# Editing a minibinder against a Methylococcus DUF5063 protein

The target was a DUF5063 domain-containing protein from Methylococcus.

Target sequence: MKGCATSSVATSTSSPAQFAKIAEKFCRLVEGFARYEPQDWLALIARELGPLETAVRELAGRAGIGDYSMLADIEQRHRMYVELKTFLDGMDDYWTEADLEAGDGVMTGSLSDNVTEIYFALKRGLAHWNKGPAEAGAAVGEWLSGFEVNWGYHLANLRSQLKHKATLH

Starting minibinder: MSKEIQEKAKKANEKVQKYLEELAEQSGKFSEFAKNFLEAFELLLERANKIDNPEAREELEFYIAQKSKQLAKRIKKLFQ

Structure prediction before any mutation:
Amino acid sequence: MKGCATSSVATSTSSPAQFAKIAEKFCRLVEGFARYEPQDWLALIARELGPLETAVRELAGRAGIGDYSMLADIEQRHRMYVELKTFLDGMDDYWTEADLEAGDGVMTGSLSDNVTEIYFALKRGLAHWNKGPAEAGAAVGEWLSGFEVNWGYHLANLRSQLKHKATLH
Amino acid sequence: MSKEIQEKAKKANEKVQKYLEELAEQSGKFSEFAKNFLEAFELLLERANKIDNPEAREELEFYIAQKSKQLAKRIKKLFQ
């Protein structure tokens, strides 16, 4: 019997648990959007983005291009996008400086799209996480692969836009 | 009206599909990823085409095209 647990410093192995906790908090805030005025909700969202980005960058492991479930839940992502877009109303659209194709003219940035893409990426990893320790690696893989391919882009855009709005006070 | 919006969405989806096909031909590693995405994307477009409400169908088709363009752009950056 090896009951000599001397190391509370094993906190370095708690990076996935820390991320999951932050992810759960973000997801609850998104799910509860209707309880807030849009401006108040965006302020709460903005406060969560820094901790979320720090936590994902501290998450150990490899991110890579693989079987990422980008389209598996696209109908649900579309539904939430529509709900948040309606909720945010005139606050939703923004212009990005990212590579806009000349002549297309119809693509704009959208806060509801940014939040939706982050939310579902976090929820997919949490589905693994909540099944127990045997699936923790799958949760981390989902979060890191998704961050590199998709929701990291949305996080960066969302942070930039909400920082911009906050400085207009 | 809805026909004009539907035609714009179809053209956008065709451009993105062509772009993803070019990416699939550039690298063996991304070839499988791009092919799987193209198959899933086409399936979702077929589901959207079966929606009876034309406004709901066109909105979903546009959303799918938007997601495909976002993904293609991100994949292109990963090759750089």
């Amino acid at each position: 019997m090896k009951g000599c647990a001397t190391s509370s410093v094993a906190t370095s192995t708690s990076s996935p648990a820390q991320f999951a906790k932050i992810a759960e908090k973000f997801c609850r805030l998104v799910e509860g959007f209707a309880r807030y005025e849009p401006q108040d909700w965006l302020a709460l969202i903005a406060r969560e983005l820094g901790p979320l980005e720090t936590a994902v960058r501290e998450l150990a492991g490899r991110a890579g291009i693989g079987d990422y479930s980008m389209l598996a839940d696209i109908e649900q992502r579309h539904r939430m996008y529509v709900e948040l877009k309606t909720f945010l109303d005139g606050m939703d659209d923004y212009w990005t400086e990212a590579d806009l194709e000349a002549g297309d003219g119809v693509m704009t940035g959208s806060l509801s799209d940014n939040v939706t893409e982050i939310y579902f990426a976090l929820k997919r990893g949490l589905a693994h996480w909540n099944k127990g320790p045997a699936e923790a690696g799958a949760a981390v893989g989902e979060w890191l692969s998704g961050f590199e391919v998709n929701w990291g882009y949305h996080l960066a855009n969302l942070r930039s836009q909400l920082k911009h709005k906050a400085t207009l006070h | 009206m809805s026909k004009e919006i539907q035609e714009k969405a179809k053209k956008a989806n065709e451009k993105v599909q062509k772009y993803l096909e070019e990416l699939a031909e550039q690298s063996g590693k991304f070839s499988e990823f791009a092919k799987n995405f193209l198959e899933a994307f086409e399936l979702l477009l077929e589901r959207a085409n079966k929606i009876d409400n034309p406004e709901a169908r066109e909105e979903l088709e546009f959303y799918i095209a938007q997601k495909s363009k976002q993904l293609a752009k991100r994949i292109k950056k990963l090759f750089q």

All structures and outcomes here came from computation, not from measurement.

## Design 1: Y63H and K67F

Both edits lay in helix 3 of the starting binder, the first template. Tyr63 rested against the target's Ile74, Arg77, His78 and Tyr81 and hydrogen-bonded to Glu117. Lys67 touched the target's Ile74 and formed salt bridges with Asp113 and Glu117.

Predicted affinity fell sharply, and no reliable complex emerged. Shrinking the ring and removing the positive charge could each have contributed.

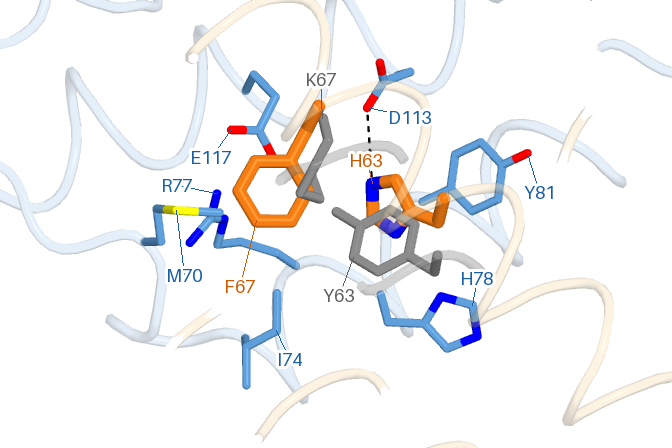
Y63H and K67F near target Ile74, His78, Asp113 and Glu117, with old side chains gray, new ones orange and target residues blue. Dashes in these pictures mark polar contacts in a single prediction; the discussion ignores those that don't recur across predictions.

## Design 2: E59Q and Y63S

Binder Glu59, a turn before Tyr63, leaned on the target's His78 and hydrogen-bonded to it. It became an amide, while tyrosine became serine.

The calculation strongly disfavored the pair and could not place the binder with confidence. Serine probably left most of the ring's space empty, although E59Q may have shared the blame.

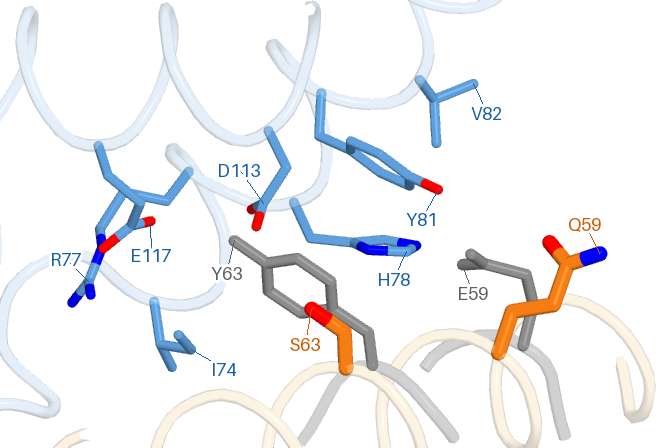
Y63S and E59Q beside target His78, Tyr81 and Val82.

## Design 3: N36T and R74K

Asn36, in binder helix 2, had no consistent target contact. Arg74, in helix 3, hydrogen-bonded to the target's Asn150 and His154 and lay against Tyr153.

The edits were predicted to be harmless, and the template stayed. Thr36 remained uninvolved, while Lys74 kept the contacts with Asn150 and Tyr153. The lost bond to His154 was apparently dispensable.

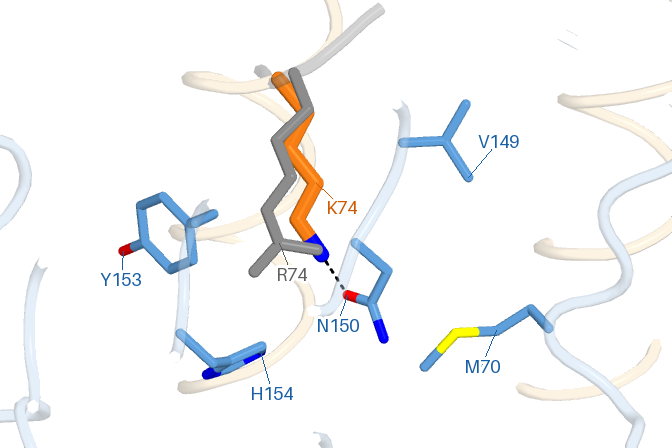
R74K near target Asn150, Tyr153 and His154.

## Design 4: F41P and R47F

In binder helix 2, Phe41 pressed against the target's Leu71, and Arg47 grazed Glu75.

This pair was predicted to diminish binding severely, leaving no trustworthy bound structure. Proline lacks the backbone hydrogen that a helix needs and may have distorted helix 2. Phenylalanine would also be a poorer neighbor than arginine for an acidic residue.

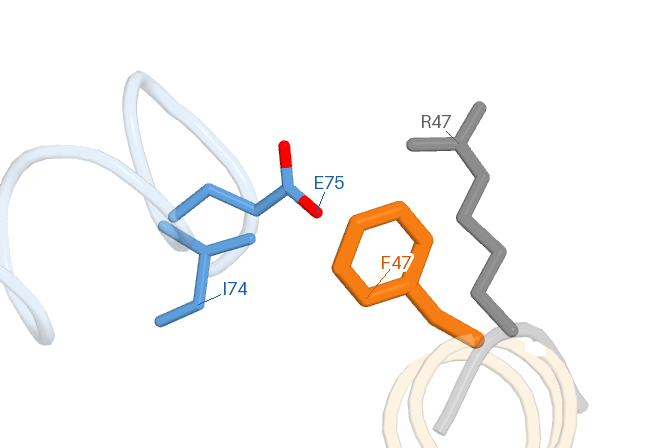
R47F beside target Ile74 and Glu75.

## Design 5: F30H and Y63W

Binder Phe30 only brushed the target's Ile65, whereas Tyr63 covered the patch around target His78 and Tyr81.

Predicted affinity was essentially unchanged, so the template was retained. His30 made no lasting contact. In a shifted complex, Trp63 met the target's Arg77, His78, Tyr81 and Trp95 and hydrogen-bonded to Asp113, while binder Glu59 left His78. One large aromatic seemed able to stand in for another.

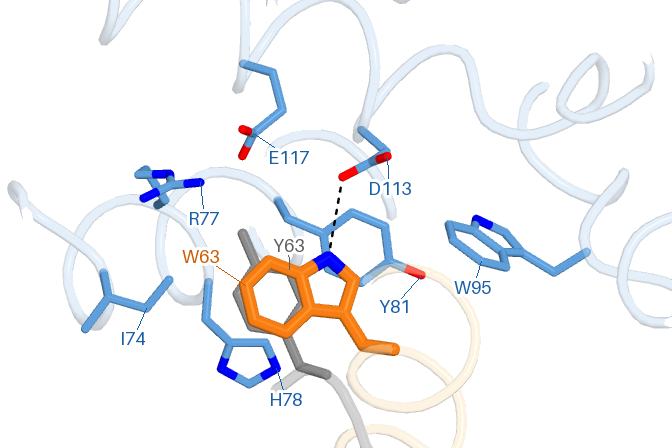
Y63W among target Arg77, His78, Tyr81, Trp95 and Asp113.

## Design 6: Y63E and L78Y

Binder Tyr63, the hydrogen-bond partner of target Glu117, became an acid. Binder Leu78, which touched the target's Ile65, Glu148 and Val149, became aromatic.

The edits were expected to hurt. The binder moved, and Tyr78 lost Val149. Glu63 hydrogen-bonded to target His78 but sat near Asp113 and Glu117, so repulsion plausibly compounded the loss of the ring.

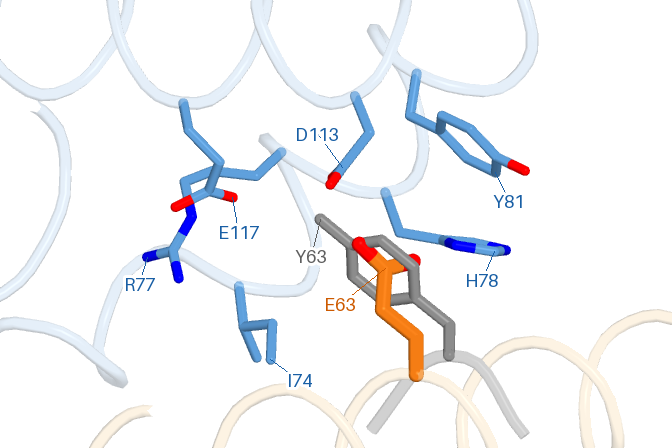
Y63E near target His78, Asp113 and Glu117.

## Design 7: Q66M and Q70K

On binder helix 3, Gln66 skimmed the target's Thr108, and Gln70 hydrogen-bonded to Asp113.

The calculation was indifferent, and neither edit was kept. Lys70 formed a salt bridge with target Asp113 and touched Tyr153, while Met66 just reached Met107. The binder also repositioned, losing the hydrogen bond from Glu59 to target His78, so gains and losses may have canceled.

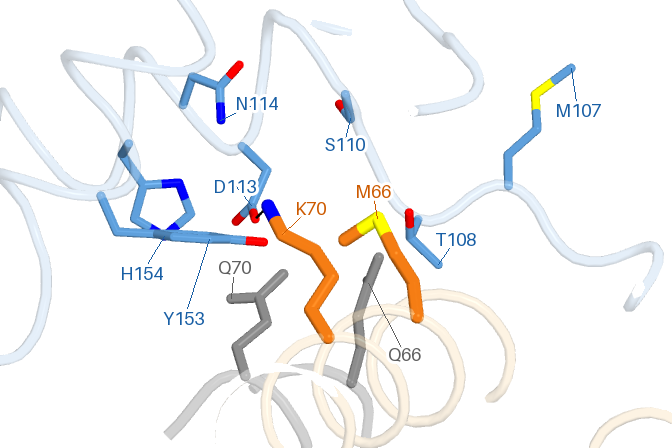
Q70K and Q66M near target Met107, Thr108, Asp113 and Tyr153.

## Design 8: K15R and K67E

Lys15, in binder helix 1, lay at the fringe of the target's Glu101. Lys67 paired with target Asp113 and Glu117, and its edit reversed the charge.

Predicted affinity fell. Arg15 had no regular partner. In a displaced binder, Glu67 found a hydrogen bond to target His154 but remained close to both acids. Trading attraction for repulsion was the likeliest cause.

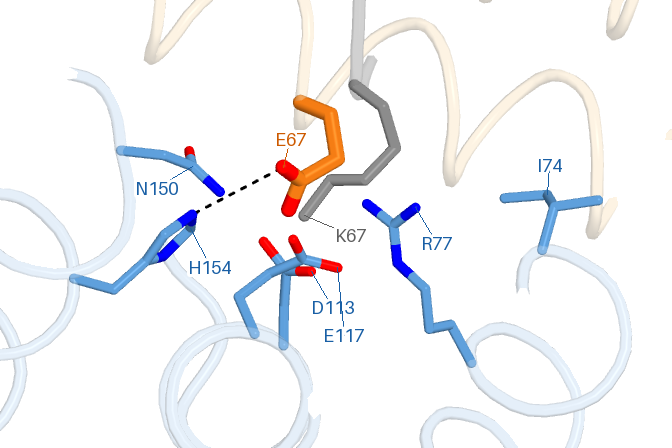
K67E beside target Asp113, Glu117 and His154.

## Design 9: Y63M and K73R

Binder Lys73, which had only a glancing contact with the target's Asp99, kept its charge. Tyr63, against target His78 and Tyr81, became a flexible hydrophobic residue.

The combination was predicted to be very harmful and gave no dependable docked arrangement. Methionine perhaps could not reproduce the ring's broad surface, though its effect was not separated from that of K73R.

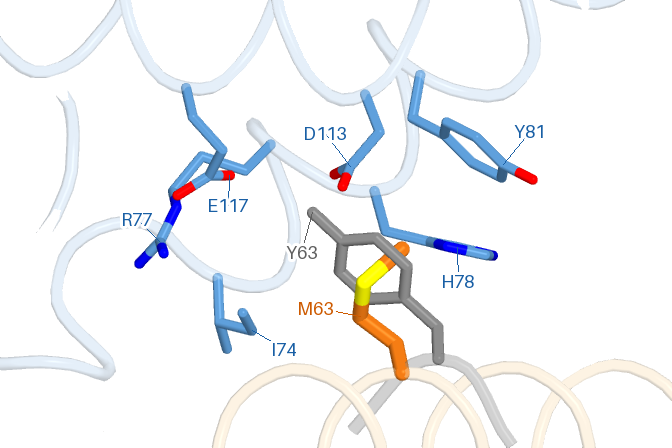
Y63M near target Ile74, Arg77, His78 and Tyr81.

## Design 10: N36K and R74L

Binder Asn36 had no settled partner, while Arg74 supplied hydrogen bonds to the target's Asn150 and His154.

The pair was expected neither to help nor to hurt, and the template stood. After the binder adjusted, Lys36 grazed target Gly66 and Leu74 rested on Val149. Together with design 3, this suggested that position 74 required neither a positive charge nor those bonds.

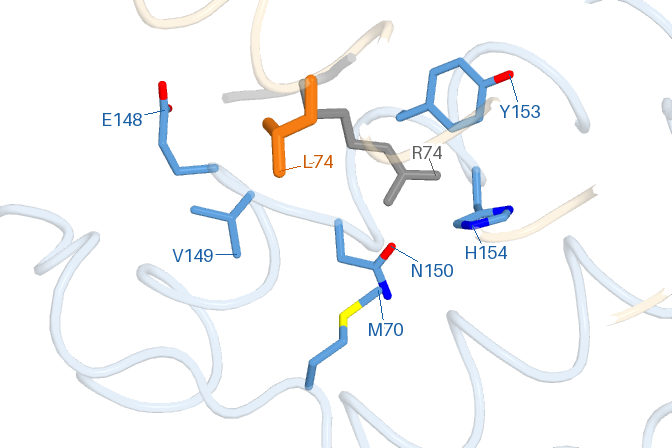
R74L near target Val149, Asn150, Tyr153 and His154.

## Design 11: E59Y and L60Q

Binder Glu59 and Leu60 both touched the target's His78, with Glu59 adding a hydrogen bond.

The calculation disfavored this design. The residues effectively swapped roles: Tyr59 lay against His78 and Gln60 hydrogen-bonded to it. Farther along, binder Gln70 lost its bond to target Asp113. That loss, or giving up hydrophobic leucine, may have mattered, but the contacts offered no clear explanation.

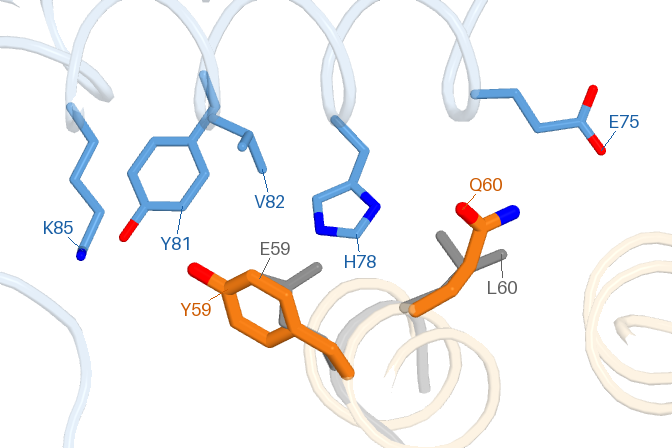
E59Y and L60Q around target Glu75, His78 and Val82.

## Design 12: Y63G and R74L

Binder Tyr63 lost the entire side chain that met the target's His78 and Tyr81. Arg74, the partner of target Asn150 and His154, again became leucine.

Predicted affinity fell steeply, with no credible complex. Since R74L had been tolerated in design 10, Y63G was the stronger suspect. Glycine offers no side-chain packing and tends to destabilize helices.

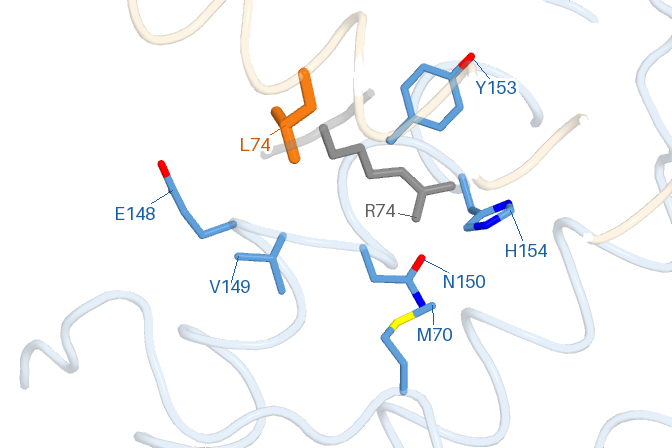
R74L beside target Val149, Asn150 and His154.

## Design 13: A65L and Q66M

In binder helix 3, Ala65 had no persistent target contact, and Gln66 only skirted the target's Thr108.

These edits were predicted to boost binding greatly, and the design became the template. Leu65 lightly touched target Val106, while Met66 nestled against Tyr81, Thr108 and Asp113. The binder settled differently, bringing its Phe33, Asn36 and Ala40 against target Val149, Ser69 and Ile74, respectively.

Added hydrophobic surface probably supported this arrangement. However, Q66M had brought no gain alongside Q70K, and A65L was never tried alone, so the credit belonged to the pair.

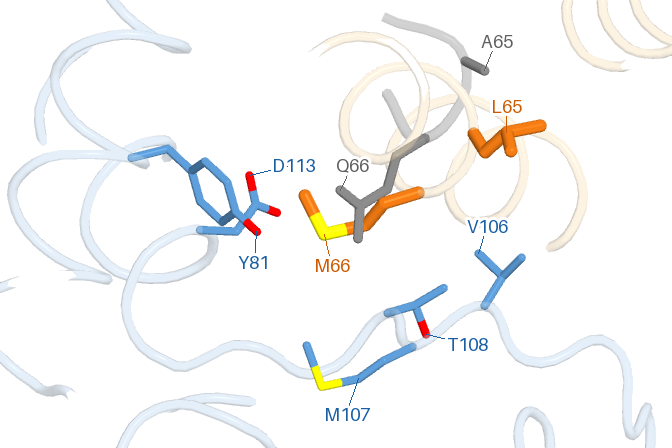
Q66M and A65L near target Tyr81, Val106, Thr108 and Asp113.

## Design 14: E32K and Y63R

In the new template, binder Glu32 had no stable partner, and Tyr63 lay against the target's His78 and Tyr81.

The calculation strongly disfavored the edits. Yet Lys32 formed a salt bridge with target Asp67, and Arg63 bridged to Asp113 and Glu117 while still touching His78 and Tyr81. Binder Asn36 and Ala40 lost their recently gained contacts. The extra ion pairs apparently could not compensate for those losses and the missing ring.

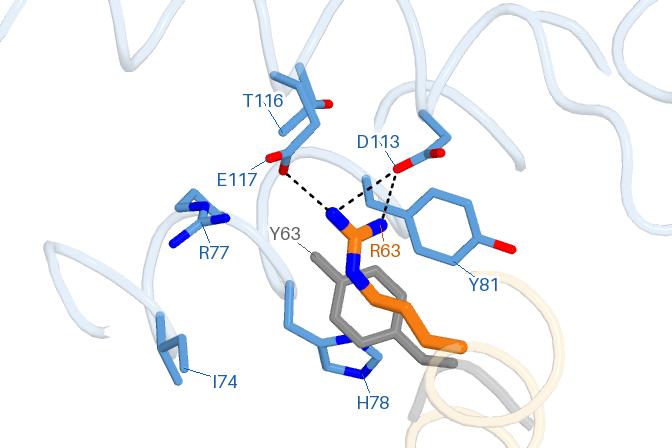
Y63R among target His78, Tyr81, Asp113 and Glu117.

## Design 15: L43T and K67Y

Leu43, in binder helix 2, sat against the target's Leu71. Lys67 still held its salt bridges to target Asp113 and Glu117.

The pair was expected to hurt badly. Thr43 scarcely reached Leu71, while Tyr67 touched target Met70 and Ile74 and hydrogen-bonded to Arg77. As in designs 1 and 8, the acids had lost their lysine partner, a likely cost, though weaker packing at position 43 could also have contributed.

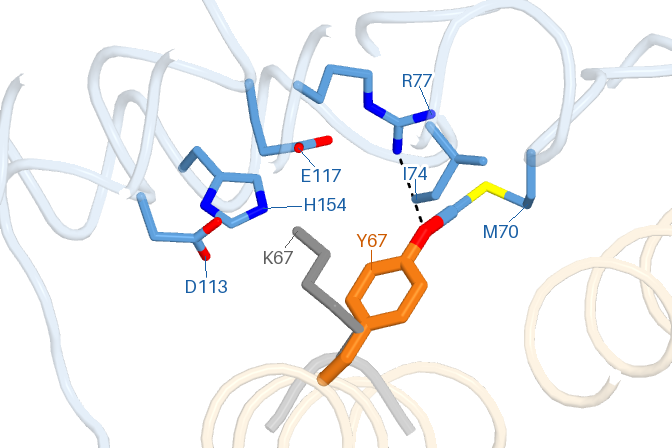
K67Y near target Met70, Ile74, Arg77, Asp113 and Glu117.

## Design 16: F37H and K69S

Binder Phe37 touched the target's Met70. Lys69 lay along a target loop at Val106 and Thr108 and formed salt bridges with Asp99 and Asp104.

Predicted affinity rose, and both edits entered the template. His37 kept the Met70 contact, while Ser69 only brushed the loop. Binder Leu65 now sat firmly against target Val106, Lys73 against Asp99, and Lys29 paired with Glu148. The smaller serine may have let its neighbors approach the loop, but F37H could also have played a part.

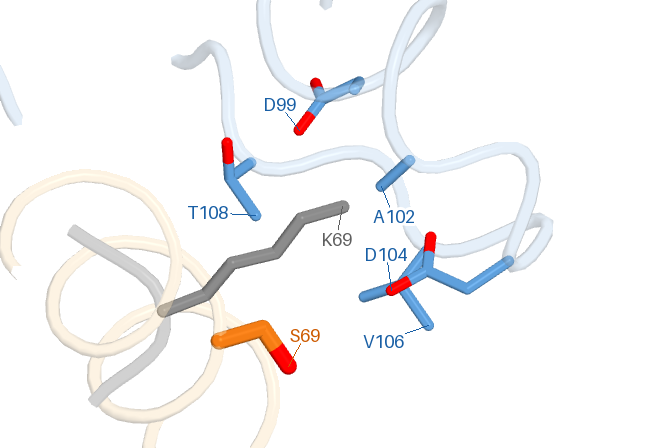
K69S beside target Asp99, Asp104, Val106 and Thr108.

## Design 17: Y63M and K77M

Binder Tyr63 still contacted the target's His78 and Tyr81, and Lys77 formed a salt bridge with Glu101.

The edits were predicted to diminish binding greatly and were discarded. Met63 touched target Ile74 and His78 but not Tyr81, and Met77 had no steady partner. The binder shifted, taking Leu65 off target Val106 and placing Lys67 near the like-charged Arg77. Losing both the ring and the salt bridge probably unsettled helix 3.

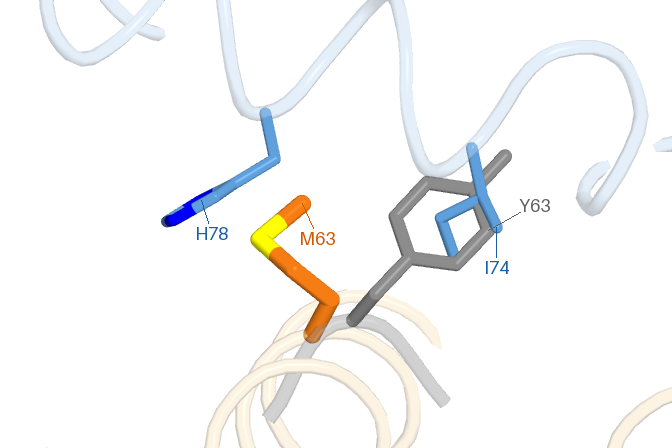
Y63M near target Ile74 and His78, with the old binder superimposed on the new pose.

## The resulting binder

Design 16 was the best overall, carrying F37H, A65L, Q66M and K69S. Its interface was modelled with confidence, and its predicted affinity was far above that of the start.

Final sequence: MSKEIQEKAKKANEKVQKYLEELAEQSGKFSEFAKNHLEAFELLLERANKIDNPEAREELEFYILMKSSQLAKRIKKLFQ

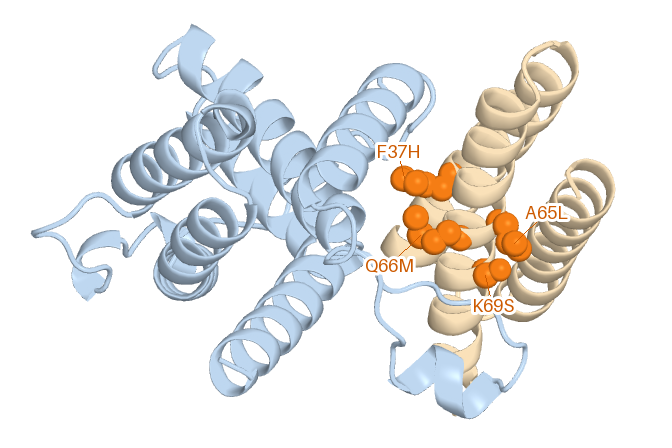
The final complex, with the target pale blue, the binder pale orange and side chains that differ from the start as orange spheres.

## What this target wanted

Because edits came in pairs, preferences at single positions remained inferences. The predictions favored a large aromatic at binder position 63, against target His78 and Tyr81: tyrosine and tryptophan were the only residues accepted there. They also favored lysine at 67, facing target Asp113 and Glu117.

Nearby, the calculation preferred hydrophobic Leu65 and Met66 together, against target Val106, Tyr81 and Thr108, and a small Ser69 in combination with His37. In the final model, binder Lys73 paired with target Asp99 and Asp104, and Lys77 with Glu101. Glu59 and Leu60 held target His78, while helix 2 supplied hydrophobic contacts from Ala40, Leu43 and Leu44 to target Met70, Leu71 and Ile74. Binder position 74 tolerated arginine, lysine or leucine.

The predictions argued against small or nonaromatic residues at 63, acids facing target Asp113 and Glu117, aromatics at 67, and probably proline within helix 2. Extra salt bridges did not guarantee better predicted binding, and the favored designs instead gained packing contacts while keeping Tyr63 and Lys67.